# Changing a minibinder against acetolactate synthase

The target is acetolactate synthase from Marivivens, possibly just one domain of it.

Target sequence: MPSGLSVTLHEVIAEEGLTRFRFIAPAIADLDYADVSADIATLCETVAIPSLDEGVEQVVISLSAEIVPFGETAPEITQFFDPFVIEDGRCMWEPF

Starting minibinder: SLEREIFRKAQEKIDNEHILMLLVRIIRKVVERVLGGEGGEEEVLEKVLKEFGVSREEFEKLKKKYPLIFLIILTFNIIKFKIRKARKNQ

Folding the sequences together gives this model.
């Protein structure tokens, strides 16, 4: 990882046209979003892209310091996530 | 970048991966279809909400709870659509 961050994939959620890759990275509890945005993009390119089913148009990569059940709010747990649109086998960051 | 800073503030405020991305995906499709000529706002919104399994009441609740984020997403997508259309018409 660009920042030297250690991550563990703990959940993959496949929706129609969107797949979420959810990682645990305890060390991010002491980091800011800017410190890990390059790592998130790297995970999209190196983990998500090789794993995608056909027809997936978008990927969401999330990092959390601890497990946060999907769909829940956990303000005391550090979490960062980025969405990507998949174009020509590449992750294009497109949040809105 | 400014867009990244705005996105980070949005994810801090909603603090819910599912909700923020749901709102973004719904608004993006509505903007693209309305401005692309597929129908009026209300007709398109109802169809898109059905596709995502979201009731109109749920959507209006989210819009009311996060009005600034709704406006930001709407504005970004309108601008992006107009830029893409201008490039195709060159």
């Amino acid at each position: 990882m660009p920042s030297g961050l250690s991550v563990t994939l703990h959940e993959v959620i496949a929706e129609e046209g969107l797949t979420r890759f959810r990682f645990i990275a305890p060390a991010i509890a002491d980091l800011d979003y800017a410190d890990v945005s390059a790592d998130i993009a790297t995970l999209c390119e190196t983990v998500a892209i090789p794993s995608l089913d056909e027809g997936v148009e978008q990927v969401v990569i999330s990092l959390s310091a601890e497990i946060v059940p999907f769909g829940e709010t956990a303000p005391e747990i550090t979490q960062f996530f980025d969405p990507f649109v998949i174009e020509d086998g590449r992750c294009m960051w497109e949040p809105f | 970048s400014l867009e990244r800073e705005i996105f980070r503030k949005a994810q801090e405020k909603i603090d819910n991966e599912h909700i923020l991305m749901l709102l973004v995906r719904i608004i993006r499709k509505v903007v693209e279809r309305v401005l692309g000529g597929e129908g009026g706002e209300e007709e398109v919104l109802e169809k898109v909400l059905k596709e995502f399994g979201v009731s109109r009441e749920e959507f209006e609740k989210l819009k009311k709870k996060y009005p600034l984020i709704f406006l930001i997403i709407l504005t970004f997508n309108i601008i992006k659509f107009k830029i893409r259309k201008a490039r195709k018409n060159q």

Every structure and binding outcome here comes from prediction, and none has been measured.

## R4M and Q11I

Both changes fall in the binder's first helix. R4 forms a salt bridge with target D82, hydrogen-bonds to Y33 and lies against S37 and W93, while Q11 hydrogen-bonds to the backbone of target F81.

The mutant is strongly disfavored by the calculation, and the starting design remains the incumbent. No reliable binding pose emerges. Neither new side chain can supply those polar bonds, a plausible cause, though the blame cannot be divided between them.

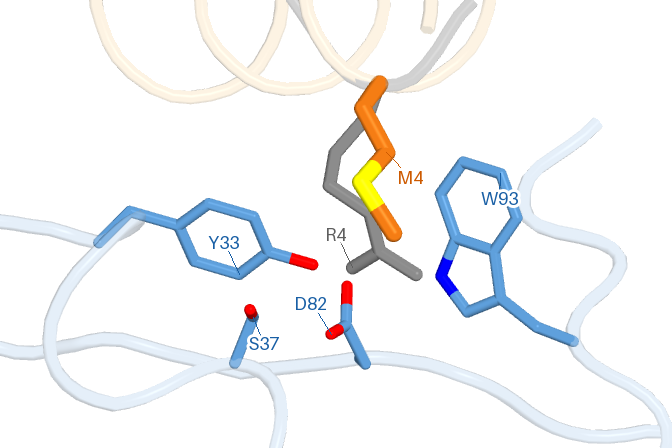
R4M beside target Y33, S37, D82 and W93, with the old side chain gray, the new one orange and target residues blue. Throughout, dashed lines are the polar contacts of just the one model drawn; the text follows the consensus of the predictions, so the two can differ.

## L20Y

Binder L20, in helix 2, rests against target F81.

With tyrosine here, predicted affinity is higher, and the mutant becomes the incumbent. Y20 keeps the F81 contact and adds a hydrogen bond to the backbone of target P95. The likely advantage is a side chain that offers a ring to an aromatic neighbor and a hydroxyl to an exposed backbone.

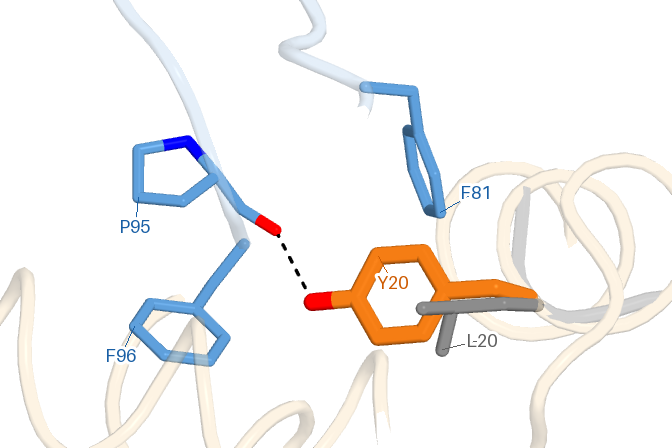
L20Y with target F81, P95 and F96.

## E3V

Near the start of helix 1, binder E3 lies along target W93, P95 and F96.

Valine is predicted to be neutral, so the incumbent stays. The shorter V3 reaches only W93, which suggests that the glutamate's other contacts contribute little.

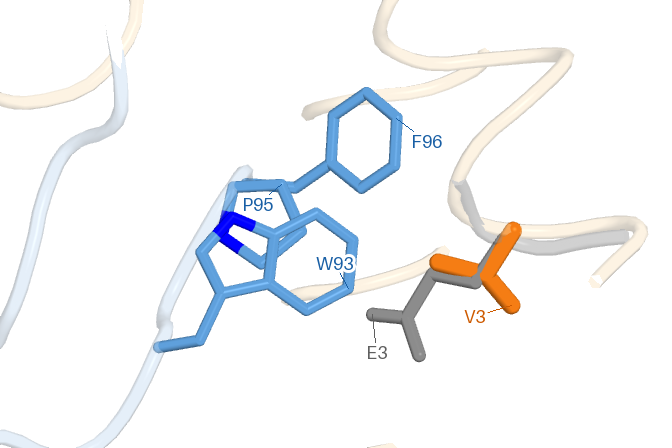
E3V with target W93, P95 and F96.

## Y20F and K80P

Binder Y20 touches target F81 and bonds to the P95 backbone. K80, in binder helix 5, pairs with target E94 and hydrogen-bonds to the F96 backbone.

The result is a large predicted loss, and both changes are dropped. F20 contacts F81 and F96 but lacks the hydroxyl for P95, while P80 has no lasting contact with the target. Proline also tends to break helices. Either change, or both, could be responsible.

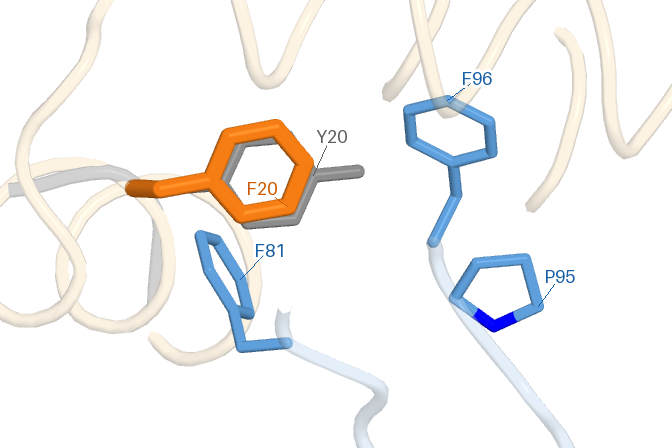
Y20F with target F81, P95 and F96.

## E3L

This mutant puts leucine in place of binder E3, the neighbor of target W93, P95 and F96.

The score is essentially level, and E3 is retained. L3 touches the same residues as the glutamate. Taken with valine, it suggests that this position cares little about charge or added hydrophobicity.

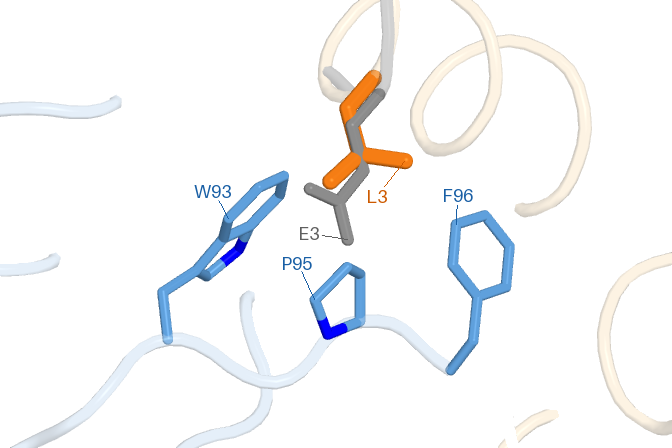
E3L with target W93, P95 and F96.

## E17Y and R28N

Both positions are in binder helix 2. E17 forms a salt bridge with target R20 and touches V60 and F81, while R28 hydrogen-bonds to target Q58 and the F96 backbone.

The pair is inferior by the score and is not kept. Y17 finds hydrogen bonds to target R22 and S62 but gives up the salt bridge, and N28 makes no consistent contact. The new bonds probably fail to repay what the charged residues provided.

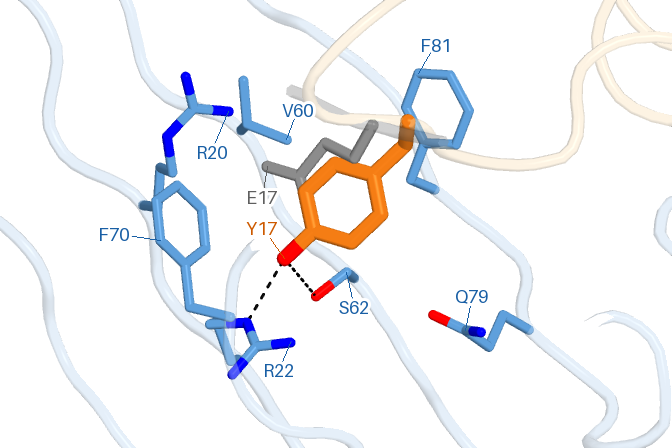
E17Y with target R20, R22, V60, S62, F70, Q79 and F81.

## M21W

Binder M21, in helix 2, sits against target V60 and P83.

Tryptophan is predicted to be strongly deleterious, leaving the incumbent in place. W21 keeps those neighbors and also reaches target L18 and Q58, so lost contacts are not the explanation. A bulky, rigid ring may fit poorly against this strand surface, where methionine can bend to suit.

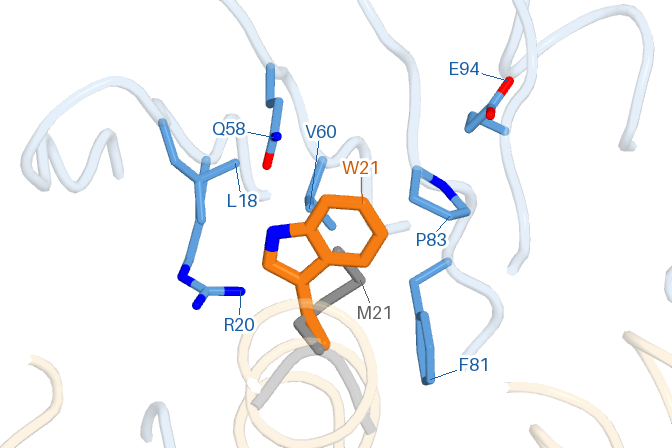
M21W with target L18, R20, Q58, V60, P83 and neighbors.

## F7M

From helix 1, binder F7 spans a broad patch of the target: Y33, F81, D82, P83, W93, P95 and F96.

Predicted affinity is about the same with methionine, and F7 stays. M7 holds on to just F81, W93 and P95. A flexible hydrophobic side chain apparently covers enough of the patch, so a wide reach does not make a residue irreplaceable.

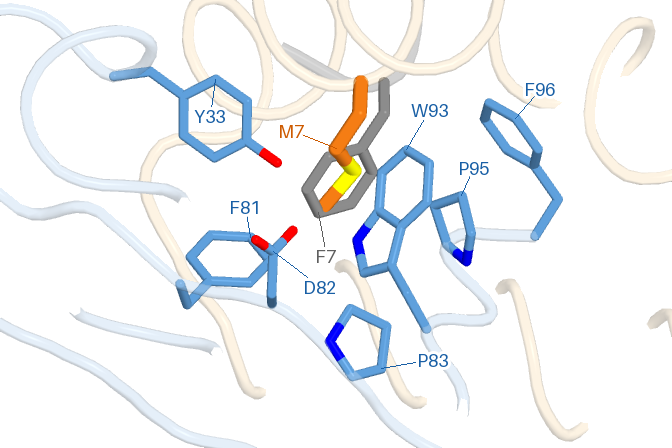
F7M with target Y33, F81, P83, W93, P95 and neighbors.

## R4Y and N16H

Binder R4 bonds to target D82 and Y33 and leans on W93. N16, in the loop after binder helix 1, hydrogen-bonds to target T73 and the G71 backbone.

The calculation disfavors this mutant, and it is set aside. Y4 lies against Y33 and W93 without the salt bridge, and H16 only grazes the target around G71 to A74. Both sites trade directed polar bonds for simple contact, and either could account for the drop.

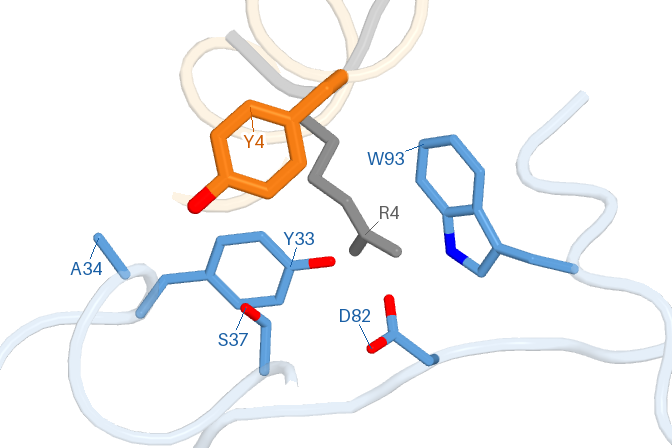
R4Y with target Y33, A34, S37, D82 and W93.

## E17F and R28D

Binder E17 is the partner of target R20, and binder R28 bonds to target Q58 and the F96 backbone.

Predicted affinity is much lower, so neither change is carried forward. F17 touches target S62 and F81 but can neither pair with R20 nor hydrogen-bond through its side chain. D28 loses steady contact and puts negative charge in the region of target E94. That may be why this pair fares worse than E17Y with R28N, though neither position is tested alone.

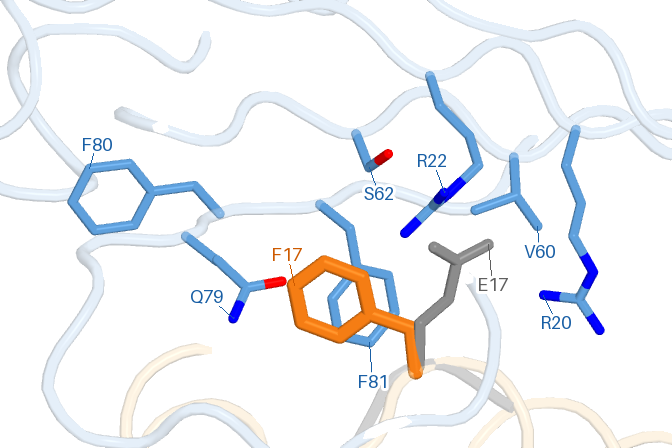
E17F with target R20, R22, V60, S62, F81 and neighbors.

## F76M

In helix 5, binder F76 contacts target F96, the last residue of the chain shown.

The change is neutral by the score, and the incumbent holds. M76 touches F96 as well, so a ring-to-ring contact seems unnecessary here.

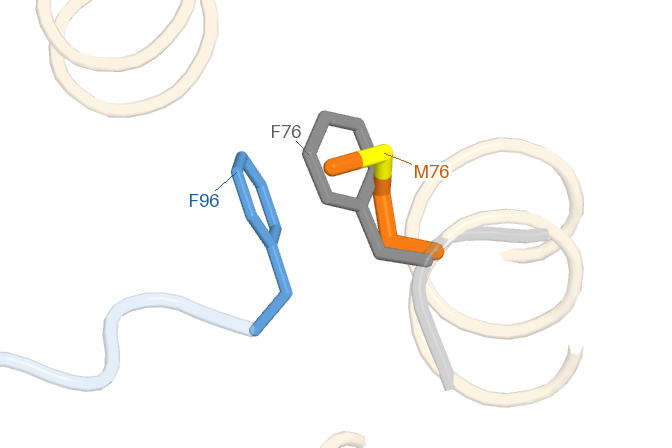
F76M with target F96.

## D15Q and V24K

Binder D15, in the loop after helix 1, touches target T73 and hydrogen-bonds to it through its own backbone. V24, in binder helix 2, contacts target F96.

Together they give a predicted gain, and this mutant, which still carries Y20, becomes the incumbent. Q15 moves to target P75. K24 runs along target E94, P95 and F96 and forms a salt bridge with E94, which binder R28 now pairs with too. Lysine plausibly suits the site by combining a hydrocarbon stem with a positive tip, but this mutant cannot separate its effect from that of Q15.

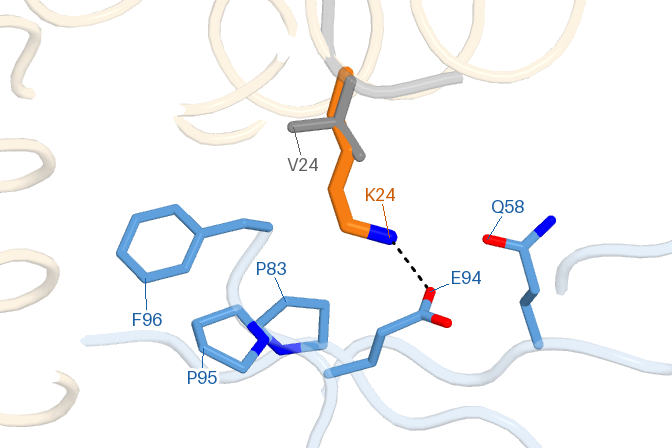
V24K with target Q58, P83, E94, P95 and F96.

## F76K

Binder F76, next to target F96, is now changed to lysine.

The calculation has no real preference, and F76 is kept. K76 still contacts F96, presumably through its hydrocarbon stem, and its charge finds no salt bridge to the target.

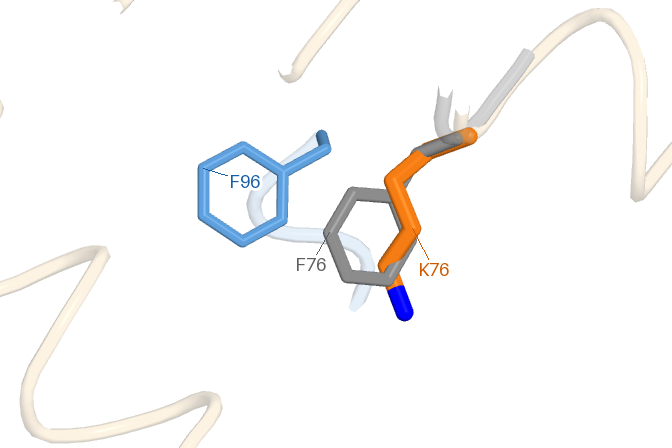
F76K with target F96.

## R4W and I73Y

Binder R4 bonds to target D82 and Y33 beside W93, while I73, in binder helix 5, only brushes target F96.

This mutant is far inferior by the score and is discarded. W4 lies against target Y33, A34 and W93, and Y73 makes fuller contact with F96. As with R4Y, a ring has displaced the arginine's polar bonds, which may be the cost. R4 is never changed alone, however, and crowding from Y73 could also contribute.

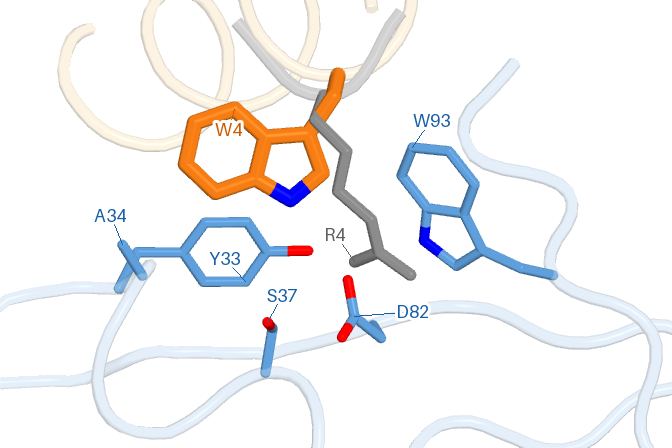
R4W with target Y33, A34, S37, D82 and W93.

## K80Q

In helix 5, binder K80 forms a salt bridge with target E94 and a hydrogen bond to the F96 backbone.

Predicted affinity hardly moves, and the incumbent is unchanged. Q80 has no stable target contact, so those bonds look dispensable, perhaps because binder K24 and R28 also pair with E94. This hints that the earlier Y20F and K80P mutant suffered from the proline or the missing hydroxyl, although it lacked K24.

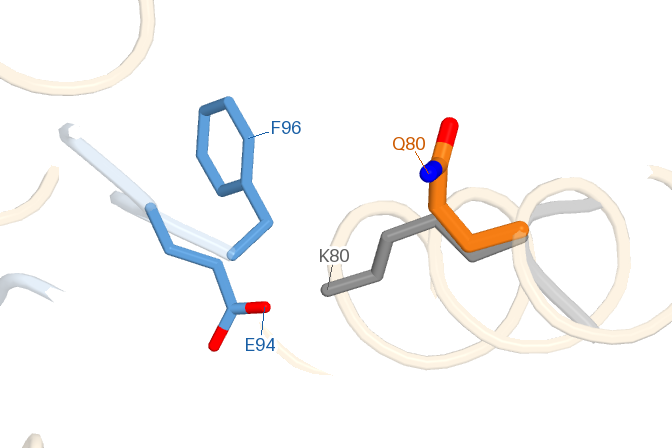
K80Q with target E94 and F96.

## K24E

Binder K24 stretches along target E94, P95 and F96, pairing with the glutamate.

Reversing the charge is predicted to be deleterious, and K24 stays. E24 touches only F96, and binder R28 loses its own bridge to E94. Repulsion from E94 is a likely cause. This single change supports a positive charge here, though it does not show how much of the earlier gain came from lysine.

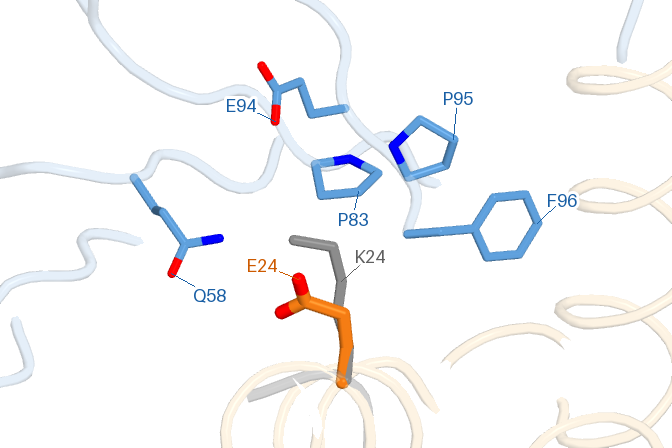
K24E with target Q58, P83, E94, P95 and F96.

## F76T

Here binder F76, which lies against target F96, becomes a small, polar threonine.

The outcome is a predicted tie, so the incumbent stands. T76 still reaches F96. With methionine and lysine also tolerated, this contact appears to ask little of side-chain size or chemistry.

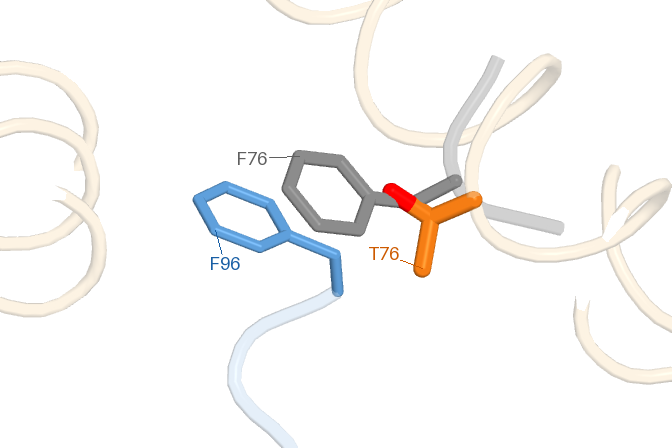
F76T with target F96.

## M21F

Phenylalanine replaces binder M21, the helix 2 residue against target V60 and P83.

The calculation strongly disfavors it, and M21 is retained. Like tryptophan, F21 adds contacts with target L18 and Q58. Nearby, binder E17 shifts from target R20 and V60 toward R22 and S62. Both rings fare badly despite touching more of the target, which suggests that rigid bulk here disturbs the seating of helix 2.

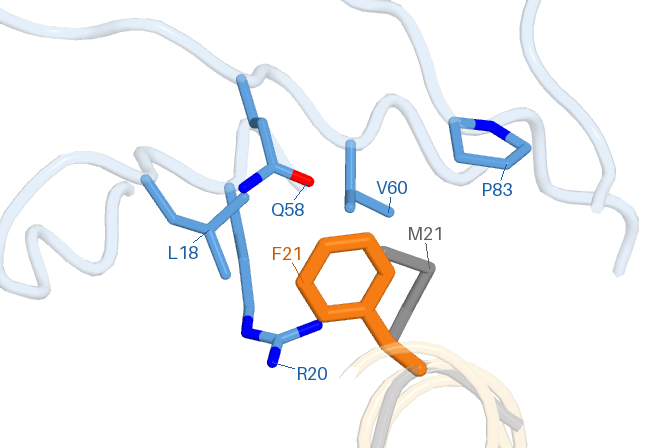
M21F with target L18, R20, Q58, V60 and P83.

## The final design

The best design carries D15Q, L20Y and V24K. It is far superior to the start by the score, and its interface is predicted with confidence.

Final sequence: SLEREIFRKAQEKIQNEHIYMLLKRIIRKVVERVLGGEGGEEEVLEKVLKEFGVSREEFEKLKKKYPLIFLIILTFNIIKFKIRKARKNQ

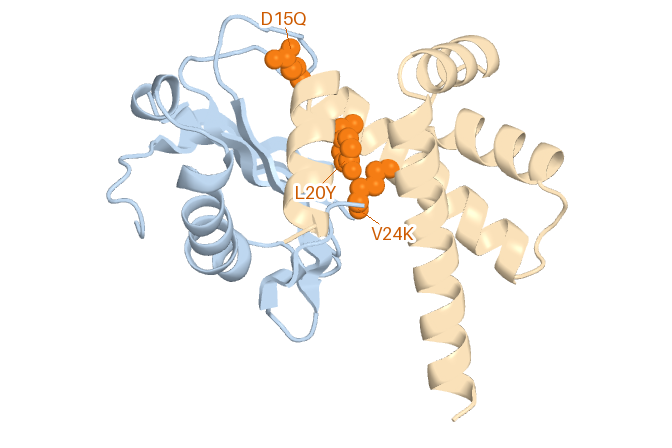
The final complex, with the target pale blue, the binder pale orange and side chains that differ from the start as orange spheres.

## What this target wants

The predictions favor a binder that covers the target's hydrophobic F81, P83, W93, P95 and F96 while supplying polar partners around them. Helix 2 gives the clearest guidance: tyrosine at binder position 20 to meet target F81 and the P95 backbone, flexible methionine at 21 against V60 and P83, and lysine at 24 to pair with E94.

They also favor keeping binder R4 for target D82 and Y33, Q11 for the F81 backbone, N16 for G71 and T73, E17 for R20, and R28 for E94. That evidence is weaker, since each was changed only alongside another residue, as was position 15.

There is more freedom elsewhere on the binder. Position 7 accepts phenylalanine or methionine, positions 3 and 76 tolerate varied side chains, and 80 can be glutamine when K24 is present.

The calculations argue against aromatic rings at 21 and negative charge at 24 and, less directly, against proline in helix 5 or trading salt bridges for rings. On this surface, matched charge and shape appear to matter more than extra contact.